Side-chain swaps in a minibinder for a Paraglaciecola protein

The target is a PBP domain-containing protein from Paraglaciecola.

Target sequence: MHNIHRIGYRFAFALVMLFCANLTYAEQPQVQVIVNNNVNVTTLSESSVRWIFSMRQTTWQDGSAIKVYVLSKQTPAHQHFCKNVLSMFPYQLERMWNKLAYSGLGEKPILVSDSQEMLNMISQEPGAIGYVFSTSLPPGAHAVRIVKEG

Starting binder sequence: SEEELMKVLELIFSPEFDKVLEQFFKENPYLKNAFEKFMRTGGKDEEEIYAMLYMFQELYEYLKKYLKNQ

Here is the predicted structure of the unmutated complex.
């Protein structure tokens, strides 16, 4: 029993690995940073995204409030976002949020349960920013390109 | 590279792969949970599919790193 299951899943893993090795960079899964359409921003630097999601930057350039939405740390999208966009471990980010909340110096971001709730909240809330794996965006939200700072 | 991919494929079919995969999941419990969810549901939406692709890309990088450290 174990040997048959072990061989079968190895074939499946090998097939998926071959498929993934043939993907171009543009076809690989990536988390998109998204904002409400009322946010007149199409690009953000890596450092700006880090400041925003660490709750250290609380206003857009026009002075309007930034509303930060995050997925649960148990989601792969959150793990990918922290690692590949923020260059942080999820626990580091959560500790920063907890310190802000305990000290009264800031608020924690708003937690959503899944990508559907994220898309809904970002499309409906002025000033909102969040992230999803999905490439399909509702009419009220748009993707923001992250610019590397060399 | 093609050479790295062939070595990874050889590792997947080797006797040690079960232990290497187990360690990968211990280090990445959220990817393990995503894999188990995908196995139960068959990938019901775009997010589950992307999460699984992400898991396999992370595994590929992990296996390449494992092979370099041998």
């Amino acid at each position: 029993m174990h040997n048959i299951h072990r061989i079968g899943y190895r074939f499946a893993f090998a097939l998926v690995m071959l498929f993934c090795a043939n993907l171009t960079y543009a076809e690989q899964p990536q988390v998109q940073v998204i904002v409400n359409n009322n946010v007149n921003v199409t690009t953000l630097s890596e450092s700006s995204v880090r400041w925003i999601f660490s709750m250290r930057q609380t206003t857009w350039q026009d002075g309007s409030a930034i509303k930060v939405y995050v997925l649960s740390k148990q989601t792969p999208a959150h793990q990918h976002f922290c690692k590949n966009v923020l260059s942080m471990f999820p626990y580091q980010l959560e500790r920063m949020w907890n310190k802000l909340a305990y000290s009264g110096l800031g608020e924690k971001p708003i937690l959503v349960s899944d990508s559907q709730e994220m898309l809904n909240m970002i499309s409906q809330e002025p000033g909102a920013i969040g992230y999803v794996f999905s490439t399909s965006l509702p009419p009220g939200a748009h993707a923001v390109r992250i610019v590397k700072e060399g | 590279s093609e050479e790295e991919l062939m070595k990874v494929l050889e590792l997947i079919f080797s006797p040690e792969f079960d232990k290497v995969l187990e360690q990968f999941f211990k280090e990445n419990p959220y990817l393990k949970n995503a894999f188990e969810k995908f196995m139960r549901t068959g990938g019901k939406d775009e997010e589950e599919i992307y999460a699984m692709l992400y898991m396999f890309q992370e595994l590929y990088e992990y296996l390449k790193k494992y092979l370099k450290n041998q």

All structures and binding effects here are model predictions, not experimental findings.

Trial 1. Can the swap Y30T, in the starting binder's third helix, be regarded as beneficial for engaging the target?

Prediction: Yes, it is beneficial. The binder's Tyr30 lies against target Lys73 and Gln74, whereas threonine touches Gln74, Thr75 and Pro76. A short, branched side chain seems to fit this patch better than a long aromatic one. The variant becomes the template, the best design so far, which each trial modifies and is judged against.

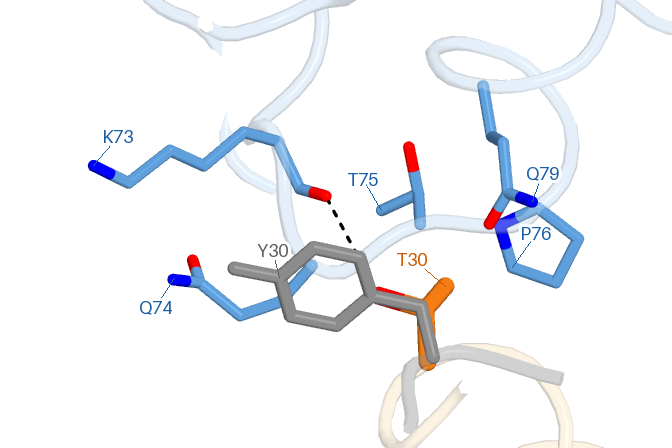
Y30T beside target Lys73 to Pro76 and Gln79, with the old side chain gray, the new one orange and target residues blue. Here and below, any dashes link polar atoms that lie close in one sampled model; the text goes by what most predictions agree on, which may be fewer bonds.

Trial 2. I need a binder at least as good as the template. Does I12M/D18A/F56L clear that bar?

Prediction: No, it falls far short, with no reliable placement on the target. In the template, Ile12, Asp18 and Phe56 all meet the target's N-terminal helix, and Asp18 forms a salt bridge with its Arg10. Alanine cannot supply that charge, though the other swaps may also contribute.

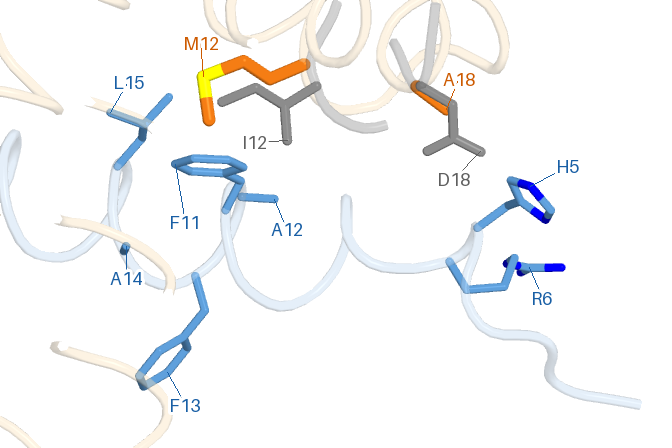
I12M and D18A, with target residues including Arg6, Phe11, Phe13 and Ala14.

Trial 3. Is the binder worse after I12P/Y60M/L63M?

Prediction: No, it binds better and becomes the template. The binder's Pro12 keeps isoleucine's backbone hydrogen bond to target Arg10 and its contacts with Ala14 and Met17. In the fourth helix, Met60 takes over tyrosine's contact with target Met17, and Met63 settles against that same residue, which leucine only grazed. Flexible, nonpolar side chains may enclose it better, but no swap can be credited alone.

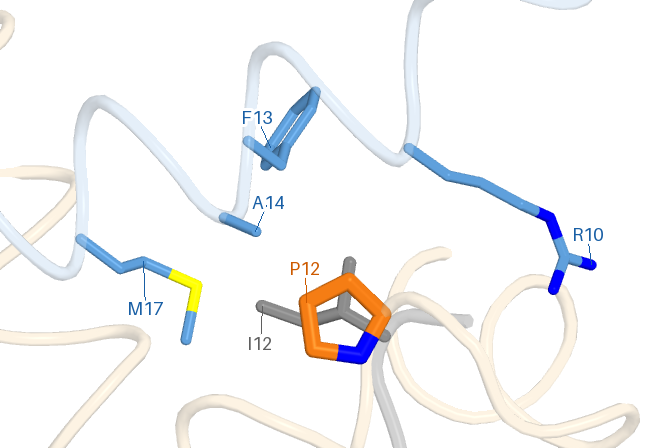
I12P beside target Arg10, Phe13, Ala14 and Met17.

Trial 4. Can I order F17I without worrying about losing binding?

Prediction: No, binding likely drops sharply, and no dependable complex emerges. From the binder's second helix, Phe17 rests against target Tyr9, Arg10 and Phe13. Isoleucine is also hydrophobic, so the loss probably reflects shape: it lacks a broad, flat ring to lay against these neighbours.

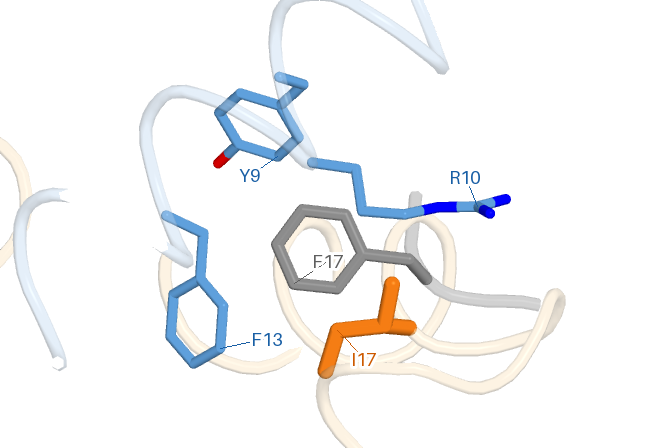
F17I beside target Tyr9, Arg10 and Phe13.

Trial 5. Does T30Y/A51T/M63L favour or disfavour binding?

Prediction: It strongly disfavours binding. Restoring the binder's Tyr30 trades contact with target Thr75 and Pro76 for Gln74, reversing a helpful swap. Binder Thr51 and Leu63 still touch target Pro76 and Met17, respectively, but Pro12 loses its backbone hydrogen bond to target Arg10. The tyrosine probably accounts for some of the decline.

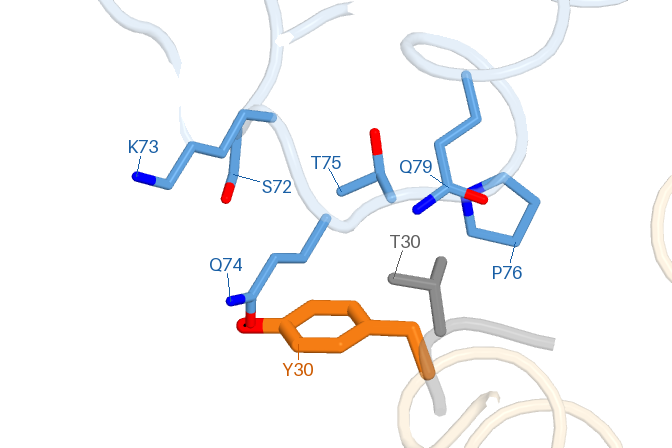
T30Y beside target Ser72 to Pro76 and Gln79.

Trial 6. Does F17Y/D18L leave the target bound more firmly than the template does?

Prediction: No, far less firmly, and the binding position becomes uncertain. Leucine cannot reproduce binder Asp18's hydrogen bond to target Tyr9 or its salt bridge with Arg10. Tyrosine adds a hydroxyl to the ring that nestles beside those same residues. Either change could be responsible.

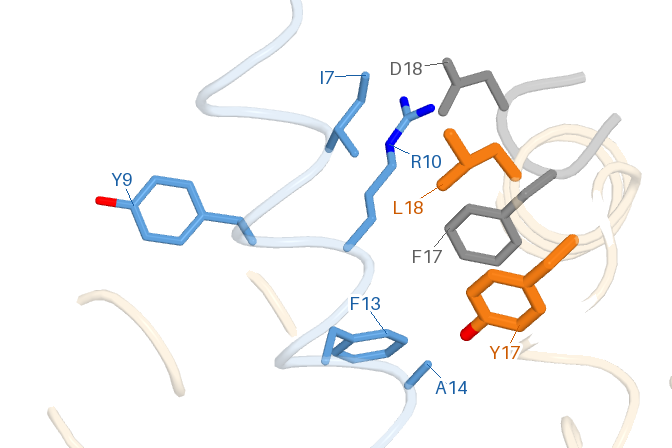
F17Y and D18L near target Ile7, Tyr9, Arg10, Phe13 and Ala14.

Trial 7. Is T30H/Y50I/F56E beneficial for engaging the target?

Prediction: No, it is highly detrimental, leaving no credible docking arrangement. The binder gives up Thr30 beside target Thr75 and Pro76, and Tyr50 against Pro29 and Phe133. It also puts a charge where its Phe56 meets target Phe13, Val16 and Met17. Burying glutamate there is a plausible cost, though untested alone.

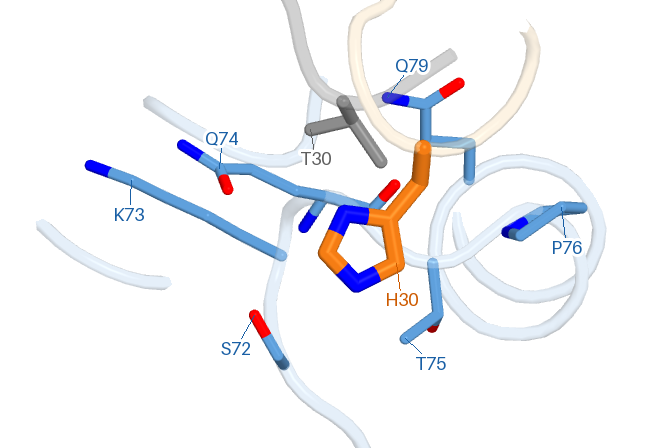
T30H beside target Ser72 to Pro76 and Gln79.

Trial 8. Is L31H/Y50N at least as good as the template?

Prediction: Yes, it surpasses the template and replaces it. The binder's Asn50 retains tyrosine's contacts with target Pro29 and Phe133 and adds a hydrogen bond to the Phe133 backbone, while binder Glu46 gains one to the backbone of target Thr135. Binder His31 only brushes target Gln79, whereas leucine sat against Pro76. The new polar contacts may explain the gain, but the swaps are not separated.

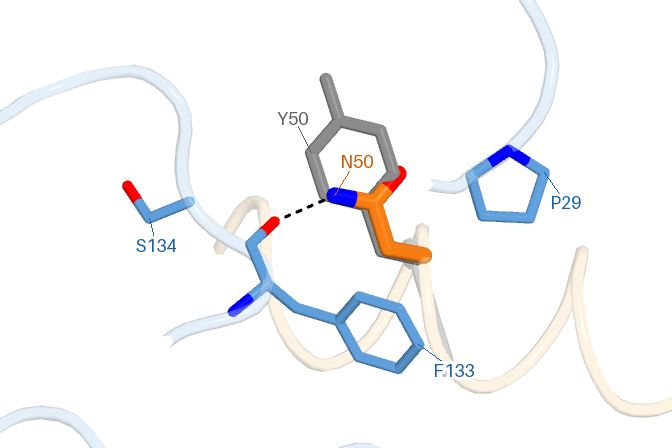
Y50N beside target Pro29, Phe133 and Ser134.

Trial 9. Does F35Y/E61D make this a worse binder?

Prediction: No, it binds about the same, so the template stays. In the binder's third helix, tyrosine meets target Phe13 just as phenylalanine does, apparently with room for the hydroxyl. Neither acid at binder position 61 makes a lasting contact with the target.

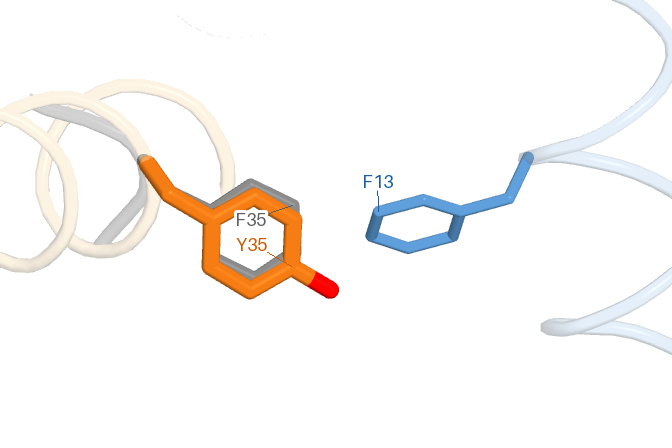
F35Y beside target Phe13.

Trial 10. Can I order E46M/A51P/E58R and expect to keep binding?

Prediction: No, binding likely falls steeply, and the complex cannot be placed with confidence. Methionine is a poor substitute for binder Glu46's hydrogen bonds to target Ser134 and Thr135. Proline may distort the fourth helix where it meets target Pro76, and arginine replaces a salt bridge to target Lys83 with like charges. Any of these could hurt.

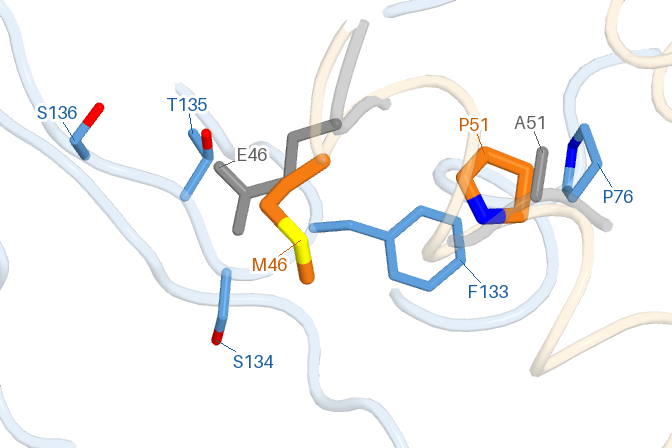
E46M and A51P near target Pro76 and Phe133 to Ser136.

Trial 11. Is binding favoured or disfavoured by F13M/T30Y/M60Y?

Prediction: It is heavily disfavoured. The binder's Thr30 by now donates or accepts a hydrogen bond with target Gln79; tyrosine loses this, along with the Thr75 and Pro76 contacts. Binder Met13 keeps target Phe11 but exchanges Ala14 for Arg10, and Tyr60 still reaches target Met17. Binder Pro12 also loses its hydrogen bond to target Arg10, so the damage may be spread across sites.

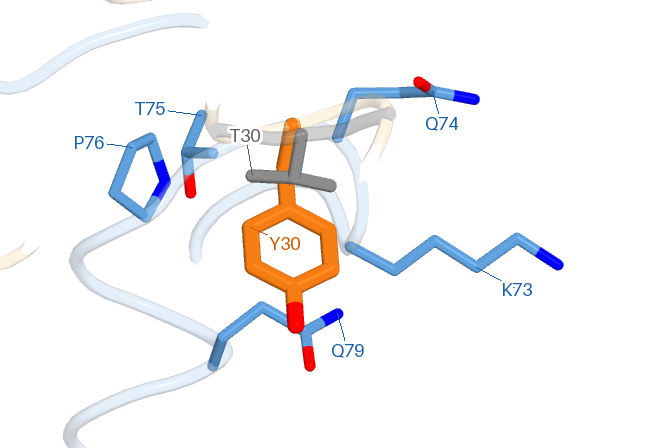
T30Y beside target Lys73 to Pro76 and Gln79.

Trial 12. Compared with the template, does F25W/F35Y/D45S hold the target more firmly?

Prediction: Yes, more firmly, and it becomes the template. The binder's Trp25 just reaches target Phe13, Tyr35 preserves phenylalanine's contact with that ring, and loop position 45 makes no stable target contact before or after. Binder Glu58 gains packing against target Lys83. These small differences do not clearly explain the improvement.

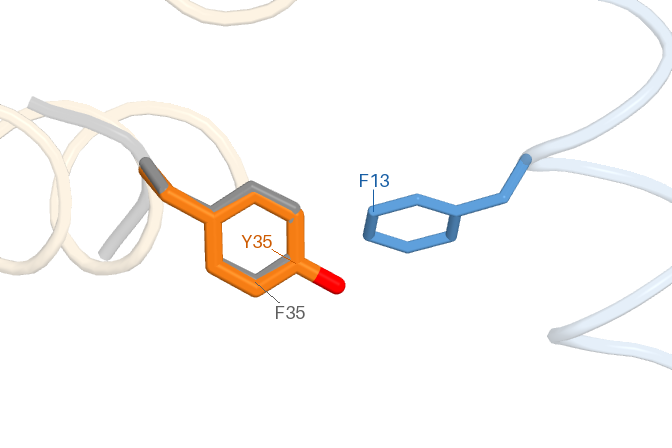
F35Y next to target Phe13.

Trial 13. Can H31R/E46V be regarded as beneficial?

Prediction: No, it is very detrimental, and no trustworthy binding mode appears. Valine's side chain cannot make the hydrogen bond that binder Glu46 forms with target Thr135. Binder His31 has only slight contact with target Gln79, but arginine's length and charge could cause trouble of their own.

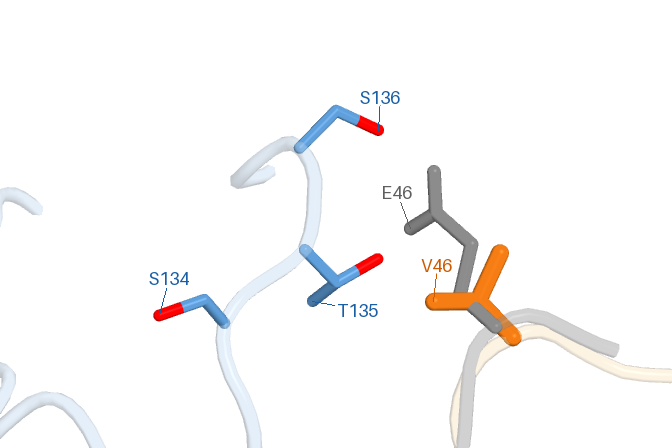
E46V near target Ser134, Thr135 and Ser136, with the variant overlaid on the template's pose.

Trial 14. I need to match the template or beat it. Does D18S/F56Y manage that?

Prediction: No, it falls well short. The binder's Ser18 hydrogen-bonds to target Tyr9 and Arg10 but forfeits aspartate's salt bridges with Arg6 and Arg10. Binder Tyr56 touches the same target residues as phenylalanine, Phe13, Val16, Met17 and Cys20, yet brings a hydroxyl into largely nonpolar surroundings. Both changes may carry a cost.

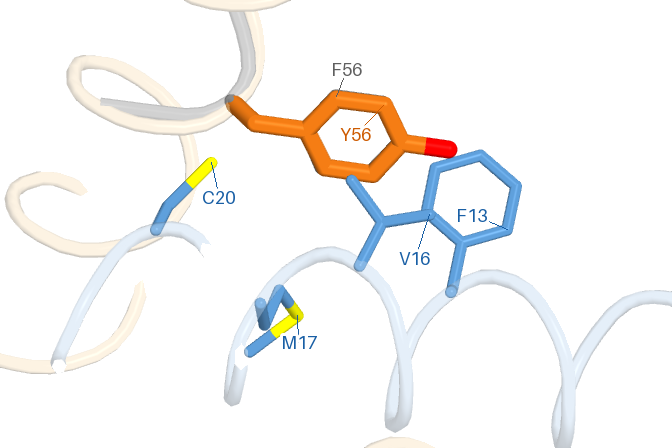
F56Y beside target Phe13, Val16, Met17 and Cys20.

Trial 15. Is the binder worse after D18S/A34M?

Prediction: Yes, it binds worse. Binder Ser18 again offers hydrogen bonds in place of salt bridges, while Met34 makes fuller contact with target Pro76 than alanine does. The shared swap points to the lost charge. The milder decline than in the previous trial could mean that Tyr56 hurts, that Met34 helps, or both.

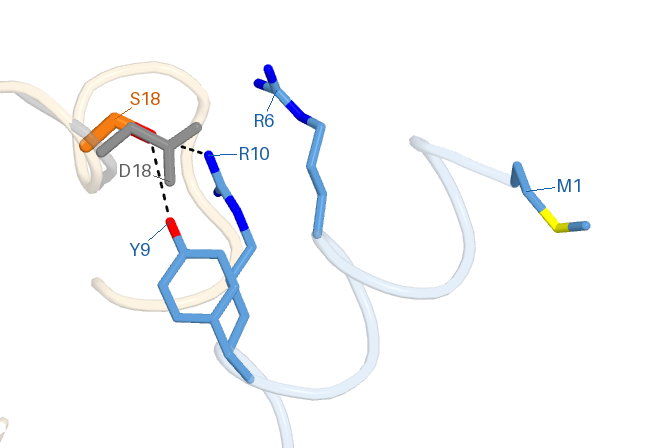
D18S near target Met1, Arg6, Tyr9 and Arg10.

Trial 16. Could I order F13L/Q57R/E58K without risking binding?

Prediction: No, binding likely drops a great deal, with no well-defined complex. Leucine removes the binder ring that lies on target Phe11 and Ala14. Arginine replaces binder Gln57 beside target Pro29, and lysine replaces the acid paired with target Lys83. Repulsion and poorer packing are both reasonable explanations.

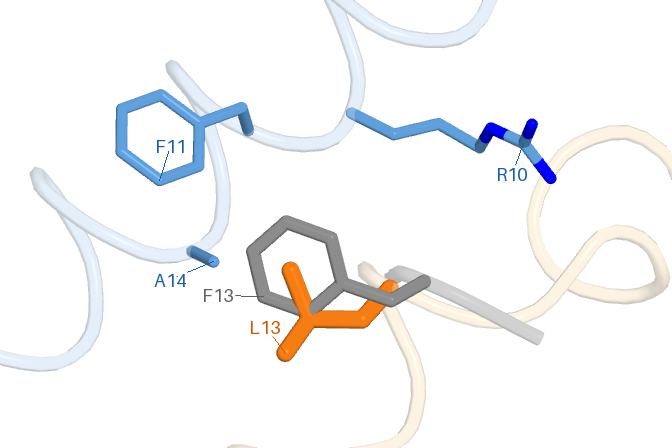
F13L beside target Arg10, Phe11 and Ala14.

Trial 17. Does V8M/P12Y/Q57I favour or disfavour binding?

Prediction: It greatly disfavours binding, and the binder finds no convincing position. Its Pro12 sits close against target Arg10, Ala14 and Met17, where tyrosine may be too bulky. The other swaps alter binder Val8, which skims target Met17, and Gln57, which touches target Pro29; their share is unknown.

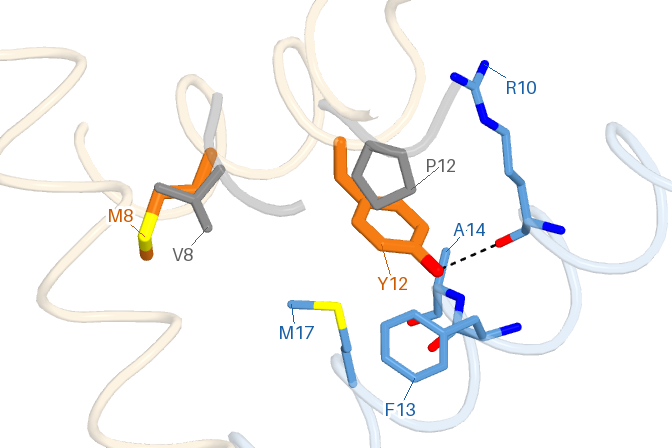
P12Y and V8M near target Arg10, Phe13, Ala14 and Met17.

Trial 18. Is the target bound more firmly after L21A/L53A?

Prediction: No, much less firmly, and the modelled arrangement is unreliable. The binder's Leu21 rests on target Phe13, and its Leu53 contacts target Phe19, Leu23 and Pro29. Trimming both to alanine probably leaves gaps in the hydrophobic packing.

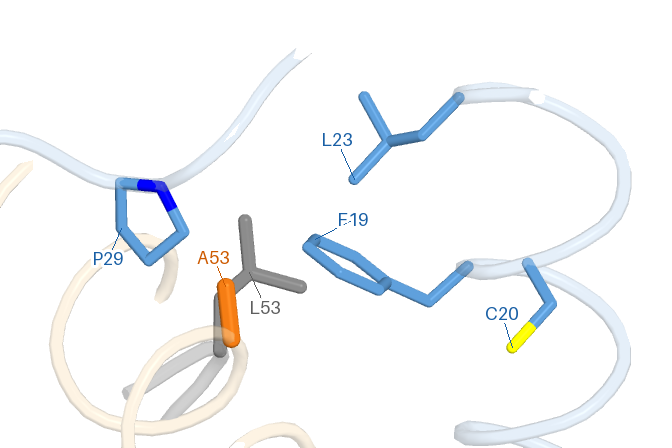
L53A beside target Phe19, Cys20, Leu23 and Pro29.

Trial 19. Does F17Y/N50Y benefit engagement of the target?

Prediction: No, it is severely detrimental. Binder Tyr17 keeps target Arg10 but loses phenylalanine's contacts with Tyr9 and Phe13. Binder Tyr50 adds target Ser134 and Thr135 to asparagine's Pro29 and Phe133, so broader contact there does not rescue the pair. The lost aromatic packing is a likely contributor.

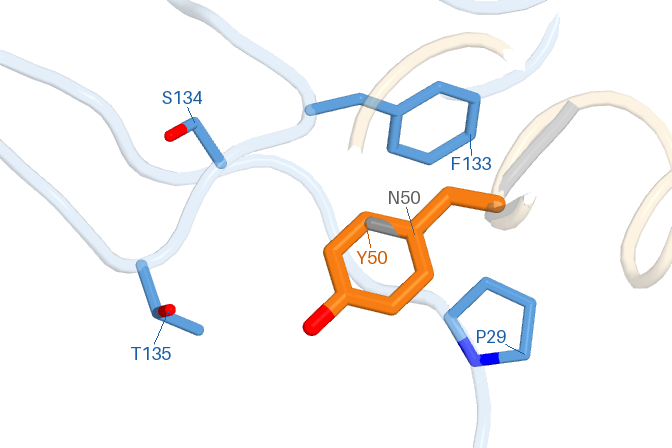
N50Y beside target Pro29, Phe133, Ser134 and Thr135.

The best design overall comes from trial 12 and carries I12P/F25W/Y30T/L31H/F35Y/D45S/Y50N/Y60M/L63M. It is predicted to bind far better than the starting binder, with a confidently modelled interface.

Final binder sequence: SEEELMKVLELPFSPEFDKVLEQFWKENPTHKNAYEKFMRTGGKSEEEINAMLYMFQELMEYMKKYLKNQ

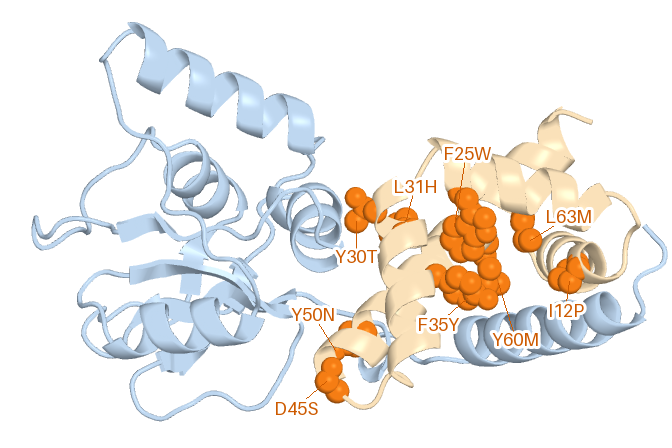
The whole final complex, with the target pale blue, the binder pale orange and side chains that differ from the start as orange spheres.

Along the target's N-terminal helix, the predictions favour nonpolar packing with an acidic anchor. That means binder Phe17 against target Tyr9, Arg10 and Phe13, and binder Asp18 paired with target Arg6 and Arg10. The binder's Pro12, Phe13, Leu21, Tyr35, Leu53 and Phe56 extend this surface, with Met60 and Met63 around target Met17.

Elsewhere, the predictions favour compact polar residues: binder Thr30 beside target Gln74 to Pro76 and Gln79, and binder Asn50 beside target Pro29 and Phe133. They also support keeping binder Glu46 for target Thr135 and Glu58 for target Lys83.

The predictions argue against replacing the binder's Phe17, removing its interface acids, putting rings at position 30, making position 56 polar or shrinking its contacting leucines. Only Y30T and F17I are tested alone, so the other preferences are inferred from combined swaps.